# Fitting a minibinder to an acidic surface

How can a small protein grip a surface where acidic side chains lie among exposed backbone groups and a few hydrophobic residues? It has to make up for the water it displaces while keeping like charges apart. The site belongs to a dinitrogenase iron-molybdenum cofactor biosynthesis protein from Campylobacterales, and the minibinder has 64 residues.

Target sequence: MIAIPLDTTESIKISKLYGNAPYFALLDPENGEVTTIENLECGNGPKSATFLNRLDVKGTLFYHMGEGVYNAFDKVGIDVFSVEKQELTLGEIAEVTERNGFVKLNSSNYKDLLDPGTNTASCQCGCEE

Starting binder: GAYVPPFDEPGAREEYERLVREGVPPEDVRFYLRNVRKNPRLRREYARLFRRYRRARRAARAAA

Backbone model:
């Protein structure tokens, strides 16, 4: 399962938010099926990692993500992929995901791929994490 | 996987061919047929998306 943040249950595109996105689309990369769920940790970005890990989610995609949220995903072993600021539809995401076309974040590249606007020097004081 | 056309329902292949012919990207059509077609609220949002693609295709053809 790959988790994709959504602004609404009817959203066509990946949300620009991560920790404050109220929903996730759960994509099965084997068959392209999607189920939409509520983000029960909406407003608490790092707790999204524990939440999604309990659902056996193995990967997630982001438009914007803070370093604290990335570290939480890295800690639980969920792969983090960047859409590199593309406003992609769920259909586009399903096709690119099937061919492993998104850049996976790691210790060498994560600071370059996280959006600088979501990771400020003071992000522990209410920045999106 | 997601590249397999979801033609297991009556009329799905014909709908796929029509939407692609009208200018909707194949990946959005496949996703629509697999995940959206049976959900009235999602169908409304995809209908708006499809109209935007149709308008863009008409504009591109008129410019050619």

All structures and outcomes here come from computational prediction, with nothing measured. Each variant is built on the working design, the best so far, and compared with it. Mutations are always in the binder.

## 1. Gly1→Asn + Asp28→Lys + Phe31→Val

Gly1 grazes the target, Asp28 hydrogen-bonds to target Thr89, and Phe31 rests against target Val34, Leu90 and Gly91. What happens to predicted binding in this variant?

It falls sharply, and no reliable pose emerges. Valine may underfill the hydrophobic patch, and lysine cannot accept a hydrogen bond as aspartate can, but the effects are not separable.

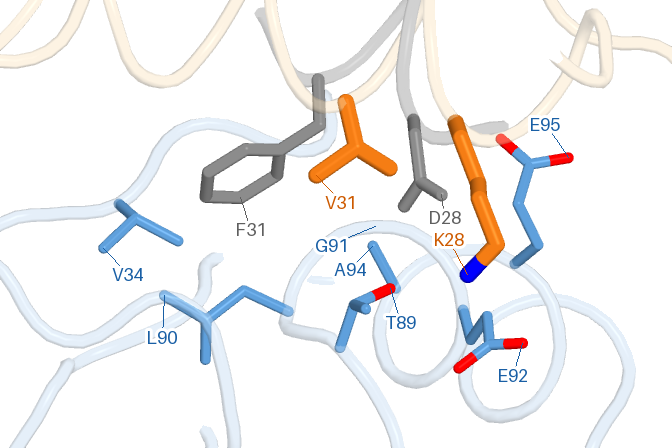
Phe31→Val and Asp28→Lys overlaid on the earlier pose near target Val34, Thr89 and Leu90, with old side chains gray, new ones orange and target residues blue. In every panel, a dashed line is a polar contact in that particular model; only those that persist from model to model count as bonds in the text.

## 2. Tyr3→Phe + Glu27→Ile + Arg34→Gly

Tyr3 contacts target Glu98, Glu27 sits near the like-charged target Glu92, and Arg34 hydrogen-bonds to the backbone of target Asn31. Do these mutations improve predicted binding?

No, they make it worse. The binder shifts, placing Ile27 against target Val34 and Leu90 while positions 3 and 34 disengage. The new hydrophobic contact apparently cannot repay the lost polar ones.

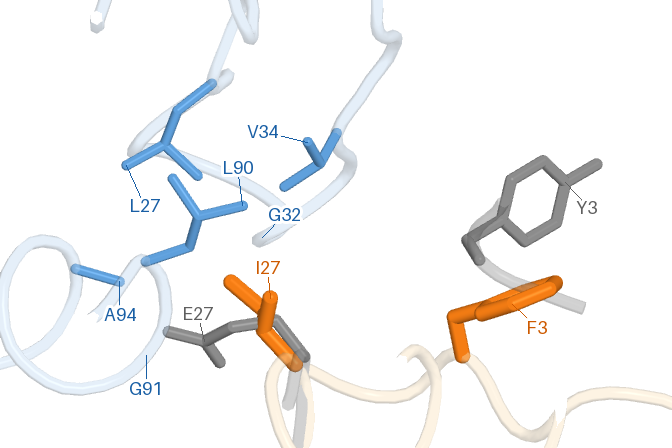
Glu27→Ile and Tyr3→Phe, with the old binder overlaid on the new pose and target Val34, Leu90 and Ala94 drawn.

## 3. Ala2→Pro

Ala2, in the opening loop, touches target Ala94 and makes a backbone hydrogen bond to target Glu98. Would proline leave the target more firmly bound in the model?

Yes, more firmly, and this becomes the working design. The contacts do not explain why: Pro2 has no stable partner, and binder Asn35 loses its packing against target Val34. Proline may usefully stiffen the loop.

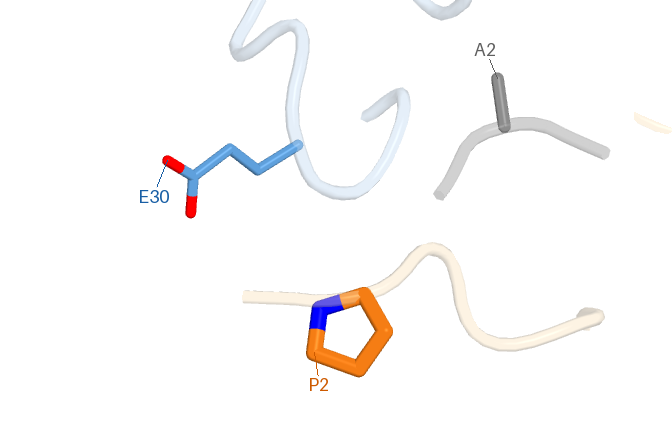
Ala2→Pro near target Glu30, with the old binder overlaid on the new pose.

## 4. Glu45→Leu + Tyr46→Phe

Both residues, in helix 3, lean on target Ile12, and Glu45 also meets target Glu10. How does predicted binding respond?

It drops steeply, leaving no dependable pose. The earlier contacts offer little explanation, though removing both polar groups may leave this face too greasy for its partly polar surroundings.

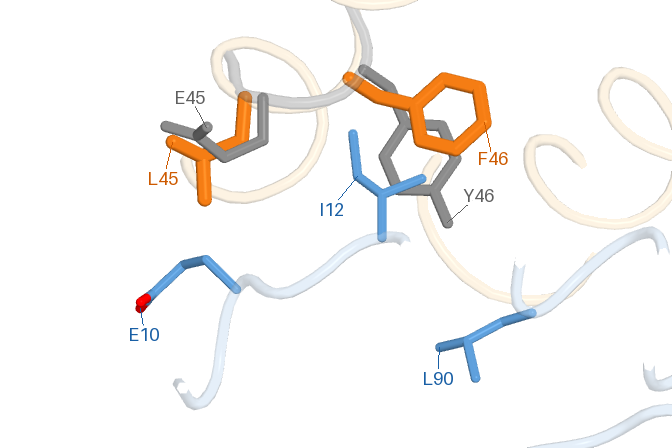
Glu45→Leu and Tyr46→Phe overlaid on the earlier pose near target Glu10, Ile12 and Leu90.

## 5. Glu27→Gly + Asp28→Glu + Lys38→Arg

Along helix 2, Glu27 lies against target Gly91, Glu92 and Glu95, Asp28 bonds to target Thr89, and Lys38 lacks a regular partner. Is binding expected to improve?

Yes, and all three mutations are kept. Gly27 makes little contact, Glu28 retains the Thr89 bond, and Arg38 forms a salt bridge with target Glu33. Binder Tyr46 gains a hydrogen bond to the backbone of target Gly91. An added ion pair and one less carboxylate plausibly suit this acidic surface, although Glu28 now approaches target Glu92.

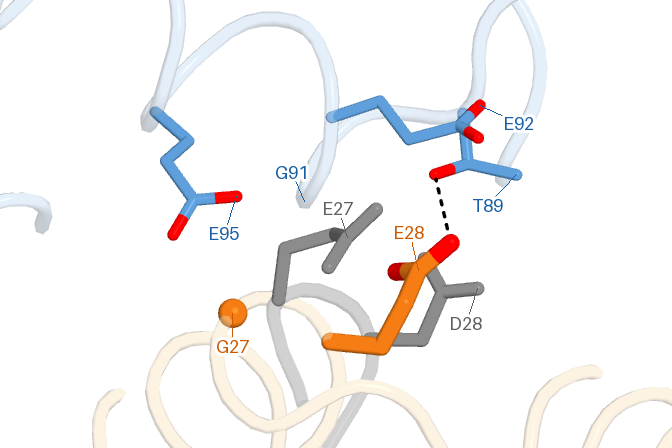
Asp28→Glu and Glu27→Gly beside target Thr89, Gly91, Glu92 and Glu95.

## 6. Gly27→Lys + Phe31→Tyr + Asn39→Met

Gly27 skims target Gly91 and Glu95, Phe31 covers target Val34, Leu90, Gly91 and Ala94, and Asn39 hydrogen-bonds to that valine's backbone. Does the modelled complex hold more firmly after these changes?

No, far less firmly, with no trustworthy pose. Burying a tyrosine hydroxyl in the hydrophobic patch could be costly, as could crowding at position 27.

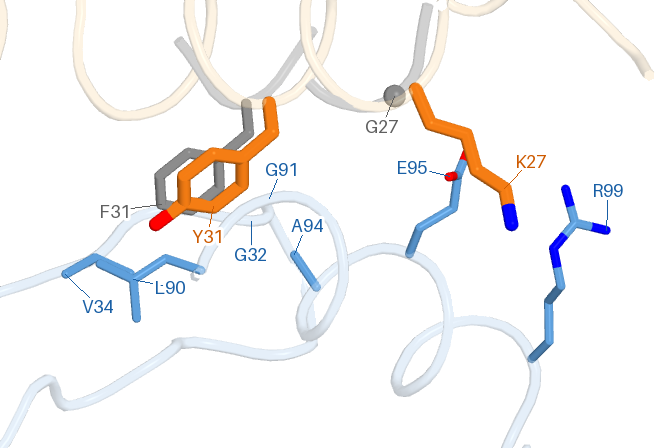
Phe31→Tyr and Gly27→Lys overlaid on the earlier pose near target Val34, Leu90, Ala94 and Glu95.

## 7. Val4→Pro + Asn39→Met

Both positions lie in loops: Val4 has no lasting contact, while Asn39 bonds to the backbone of target Val34. What happens to predicted binding?

It rises, and both mutations join the working design. Pro4 meets target Asn31, and Met39 lies across target Thr35 and Thr36. Binder Arg38 takes over bonding to the Val34 backbone, and binder Tyr3 reaches target Glu30. Broader packing probably helps, though neither mutation can be credited alone. Met39 now seems an unlikely sole cause of variant 6's result.

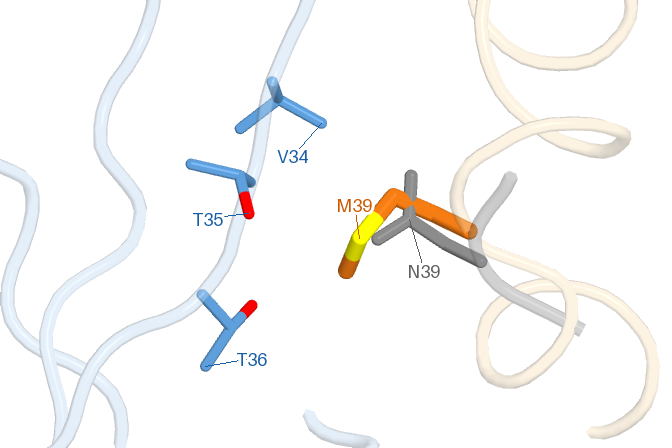
Asn39→Met beside target Val34, Thr35 and Thr36.

## 8. Tyr3→Pro

Tyr3 now nestles between the target's Pro29–Gly32 stretch and its helix, hydrogen-bonding to the backbones of target Pro29, Ala94 and Glu98. Does proline improve predicted binding?

No, it weakens it. Pro3 only brushes target Glu98. Proline has no aromatic ring, hydroxyl or backbone NH, so it probably cannot span the gap or replace those bonds.

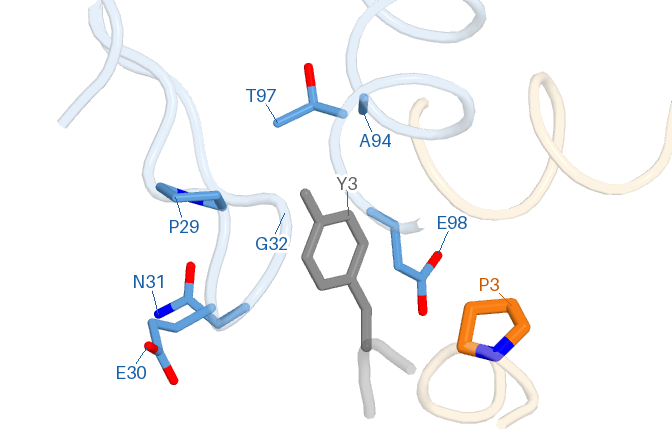
Tyr3→Pro with target Pro29 through Gly32, Ala94 and Glu98.

## 9. Tyr3→Ser + Asn35→Val

Tyr3 links the target's loop and helix, while Asn35 hydrogen-bonds to the backbone of target Gly32 and Val34. Is a firmer hold predicted for this pair?

No, a much weaker one, without a convincing pose. Serine is probably too short to replace tyrosine, and valine's side chain offers the target strand no hydrogen bonds.

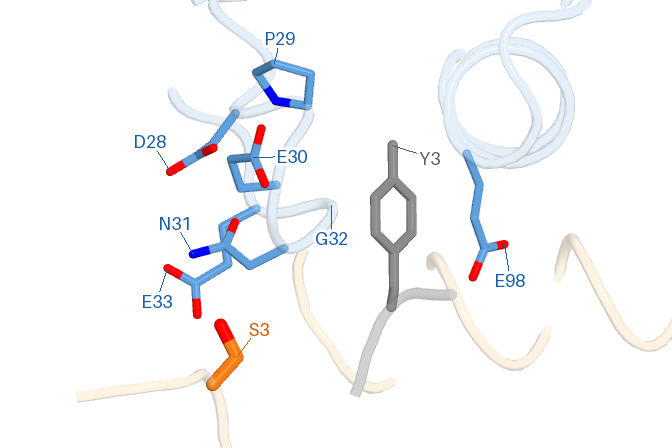
Tyr3→Ser overlaid on the earlier pose near target Pro29, Glu30 and Glu98.

## 10. Pro2→Asp + Leu42→Lys + Glu45→Met

Pro2 grazes target Glu98, Leu42 lightly touches target Ile12 and Leu90, and Glu45 rests on target Glu10 and Ile12. Which way does predicted binding move?

Far down. Lys42 bonds to the backbone of target Thr9 and Met45 keeps the Ile12 contact, but Asp2 finds no partner. Binder Glu28 loses its bond to target Thr89, and Tyr3 its backbone bond to target Glu98. A local gain may come at the expense of the overall fit.

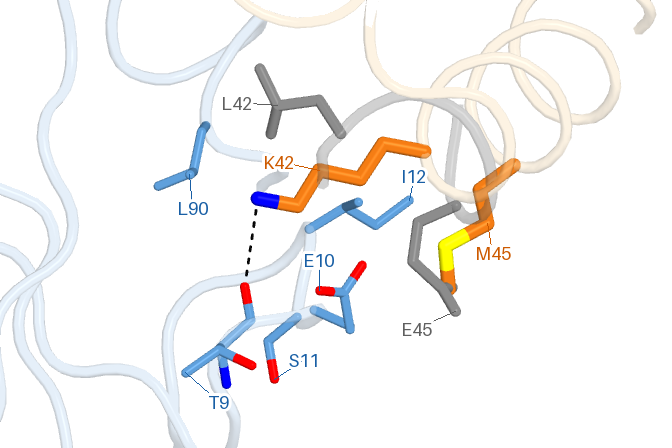
Leu42→Lys and Glu45→Met beside target Thr9, Glu10 and Ile12.

## 11. Arg34→Leu + Arg38→Met + Met39→Phe

The arginines bond to the target backbone at Asn31 and Val34, Arg38 pairs with target Glu33, and Met39 covers target Thr35 and Thr36. Does this set improve computed binding?

No, it makes it much worse. Leu34 still sits against target Gly32 and Glu33, but Met38 and Phe39 disengage, and new packing by helix 3 does not compensate. The strand likely favors hydrogen-bond donors and positive charge, which these replacements lack.

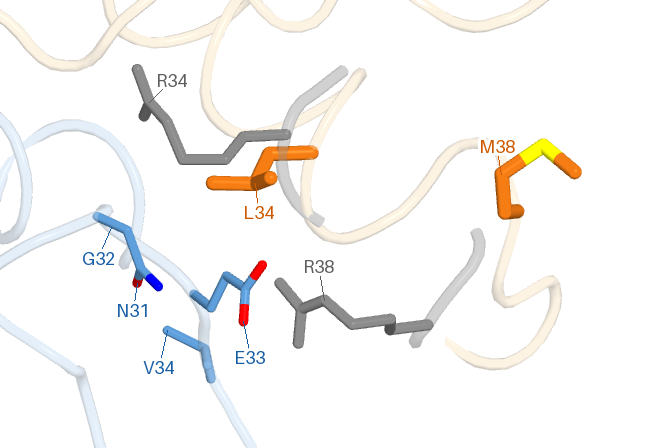
Arg34→Leu and Arg38→Met beside target Asn31 through Val34.

## 12. Tyr3→His + Met39→Ile + Tyr46→Asp

Tyr3 spans the target's loop and helix, Met39 lies on its strand, and Tyr46 contacts target Ile12 and Gly91. Would the model bind the target more tightly with these substitutions?

No, far more loosely, and the pose is uncertain. Aspartate puts a charge beside a hydrophobic residue on an acidic target, a plausible penalty, though all three mutations may contribute.

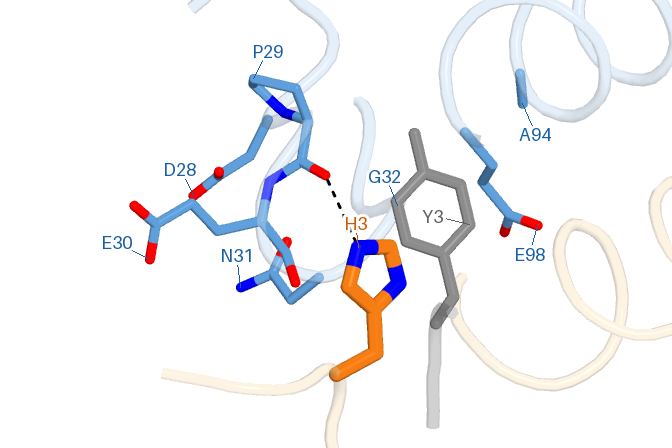
Tyr3→His with target Pro29, Asn31, Ala94 and Glu98.

## 13. Arg38→Gln + Tyr46→Ala

Arg38 engages target Glu33 and Val34, while Tyr46 leans on target Ile12 and bonds to target Gly91. What becomes of predicted binding?

It declines greatly. Gln38 keeps only faint contact, Ala46 has no stable partner, and binder Arg30 switches from target Glu95 to Glu98. Losing a charge and an aromatic ring together probably loosens both helices' grip.

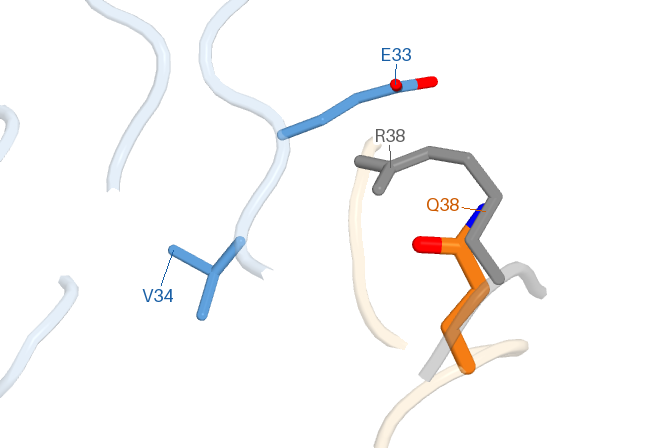
Arg38→Gln beside target Glu33 and Val34.

## 14. Tyr3→His + Leu49→Met

Tyr3 bonds to target Pro29, Ala94 and Glu98, and Leu49, in helix 3, touches target Ile12. Do these mutations strengthen predicted binding?

No, they weaken it. His3 makes no lasting contact, and Met49 merely skims target Ile12 and Thr89. Histidine is aromatic but may lack the reach to replace tyrosine.

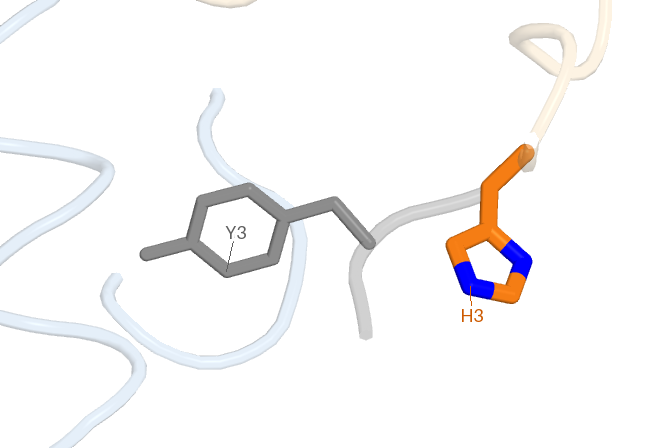
Tyr3→His, with the old binder overlaid on the new pose and no target residue near enough to draw.

## 15. Pro4→Ile + Glu45→Ala

Pro4 rests on target Asn31, and Glu45 on target Glu10 and Ile12. Should we expect a firmer complex from this variant?

No, the prediction is far weaker. Ile4 disengages, Ala45 retains only the Ile12 contact, and binder Tyr3 loses target Pro29 and Glu30. Pro4 may help position its neighbor, although shortening residue 45 could also matter.

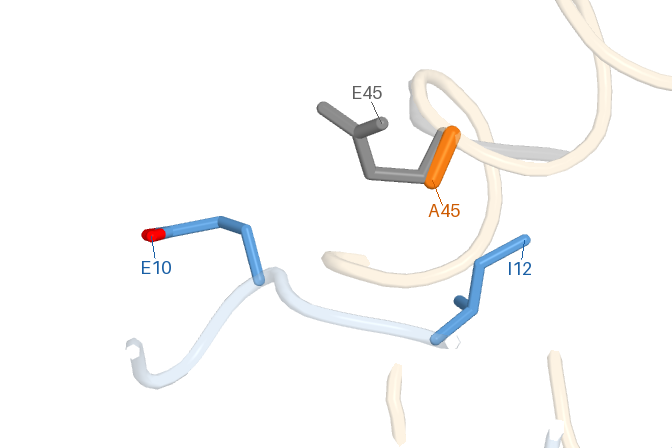
Glu45→Ala beside target Glu10 and Ile12.

## 16. Gly1→Phe + Arg30→Lys

Gly1 brushes target Glu98, and Arg30, in helix 2, forms a salt bridge with target Glu95. What happens to modelled binding?

It falls a long way. Phe1 finds no partner, Lys30 pairs with target Glu98 instead, and binder Tyr3 again loses target Pro29 and Glu30. Either the bulky terminus or the relocated salt bridge may disturb the opening loop.

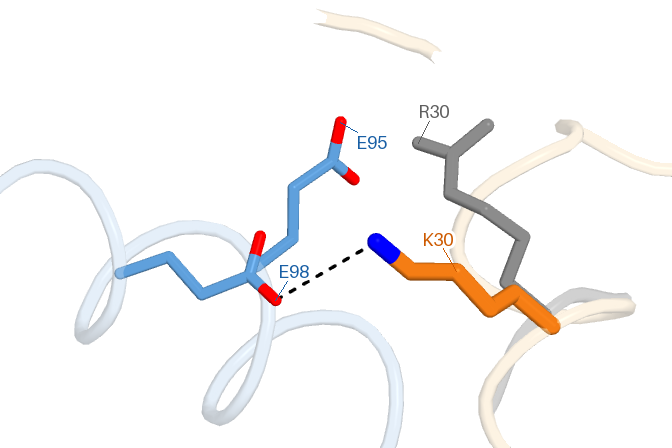
Arg30→Lys with target Glu95 and Glu98.

## 17. Gly1→Lys + Asn35→Tyr + Arg41→Leu

Gly1 lies at the fringe of target Glu98, Asn35 bonds to the target backbone at Gly32 and Val34, and Arg41 touches target Thr9. Does this combination improve predicted binding?

No, it is much worse, and the binder cannot be placed reliably. As with valine in variant 9, replacing Asn35 may break closely fitted backbone bonds, but neither variant isolates that position.

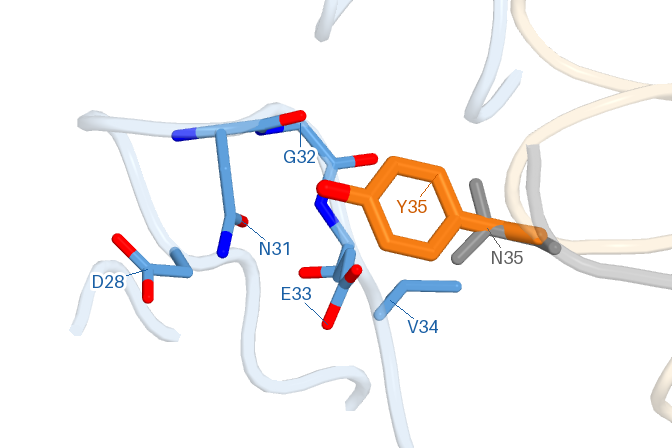
Asn35→Tyr overlaid on the earlier pose near target Gly32, Glu33 and Val34.

## 18. Tyr3→Pro + Arg38→Lys

Tyr3 bridges the target's loop and helix, and Arg38 engages both target Glu33 and the backbone of target Val34. Is the target predicted to be held more firmly?

No, far less firmly. Pro3 disengages, and Lys38 keeps the salt bridge without the backbone bond. The drop exceeds that for Tyr3→Pro alone, suggesting that arginine's branched tip supplies more than charge.

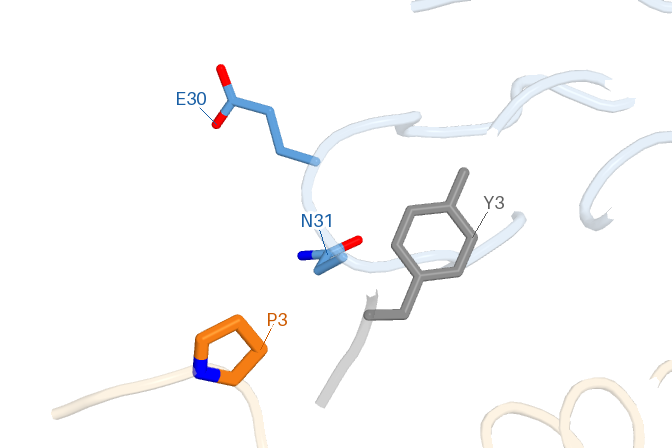
Tyr3→Pro near target Glu30 and Asn31, with the old binder overlaid on the new pose.

## 19. Tyr3→Arg + Gly27→Ser + Arg34→Lys

Tyr3 reaches target Pro29 and Glu98, Gly27 skims target Gly91 and Glu95, and Arg34 bonds to the backbone of target Asn31. Where does predicted binding go?

Down. Arg3 scarcely reaches target Glu98, Ser27 meets target Glu95, and Lys34 touches target Glu33 without the backbone bond. Binder Arg44 gains a salt bridge to target Glu10 as Arg30 loses its own to target Glu95. Extra positive charge seems a poor substitute for specific fit.

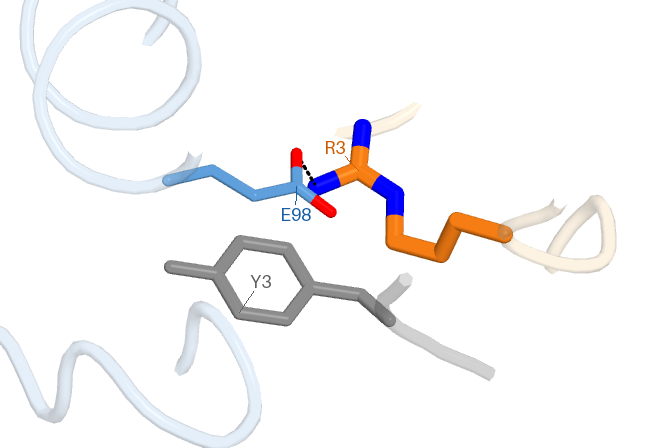
Tyr3→Arg near target Glu98, with the old binder overlaid on the new pose.

## What this target asks of a binder

The best design is variant 7, predicted to bind far better than the start. It carries Ala2→Pro + Val4→Pro + Glu27→Gly + Asp28→Glu + Lys38→Arg + Asn39→Met.

Final binder: GPYPPPFDEPGAREEYERLVREGVPPGEVRFYLRNVRRMPRLRREYARLFRRYRRARRAARAAA

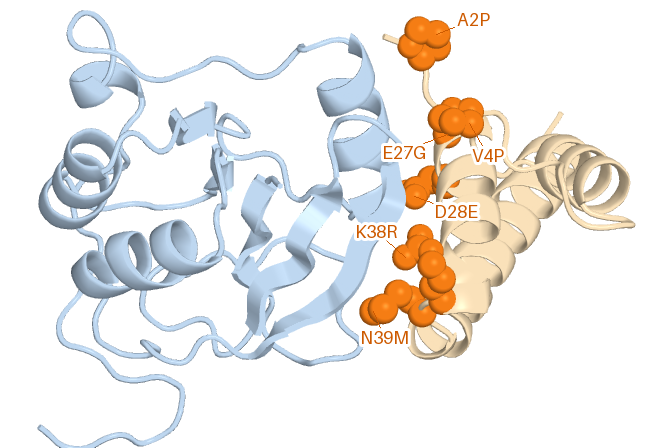
The final complex, with the target pale blue, the binder pale orange and side chains that differ from the start as orange spheres.

In the binder's opening loop, the predictions favor Tyr3, flanked by prolines, reaching between the target's loop and helix. Only positions 2 and 3 are tested singly, so the other preferences are inferred from combined mutations and contacts.

On helix 2, they favor a hydrophobic ring, Phe31, over target Val34, Leu90 and Ala94, with Arg34, Asn35 and Arg38 hydrogen-bonding to the target backbone. Arginines at 30 and 38 pair with target Glu95 and Glu33, respectively. Position 28 supplies a hydrogen-bond acceptor for target Thr89, beside a small, uncharged residue at 27. Farther along, flexible Met39 covers target Thr35 and Thr36, while Glu45, Tyr46 and Leu49 gather around target Ile12.

The predictions disfavor replacing Tyr3 or Phe31, trading polar contacts for hydrophobic bulk, and treating lysine as interchangeable with arginine. Even on this acidic surface, positive charge appears most useful when the hydrogen bonds to the target backbone stay intact.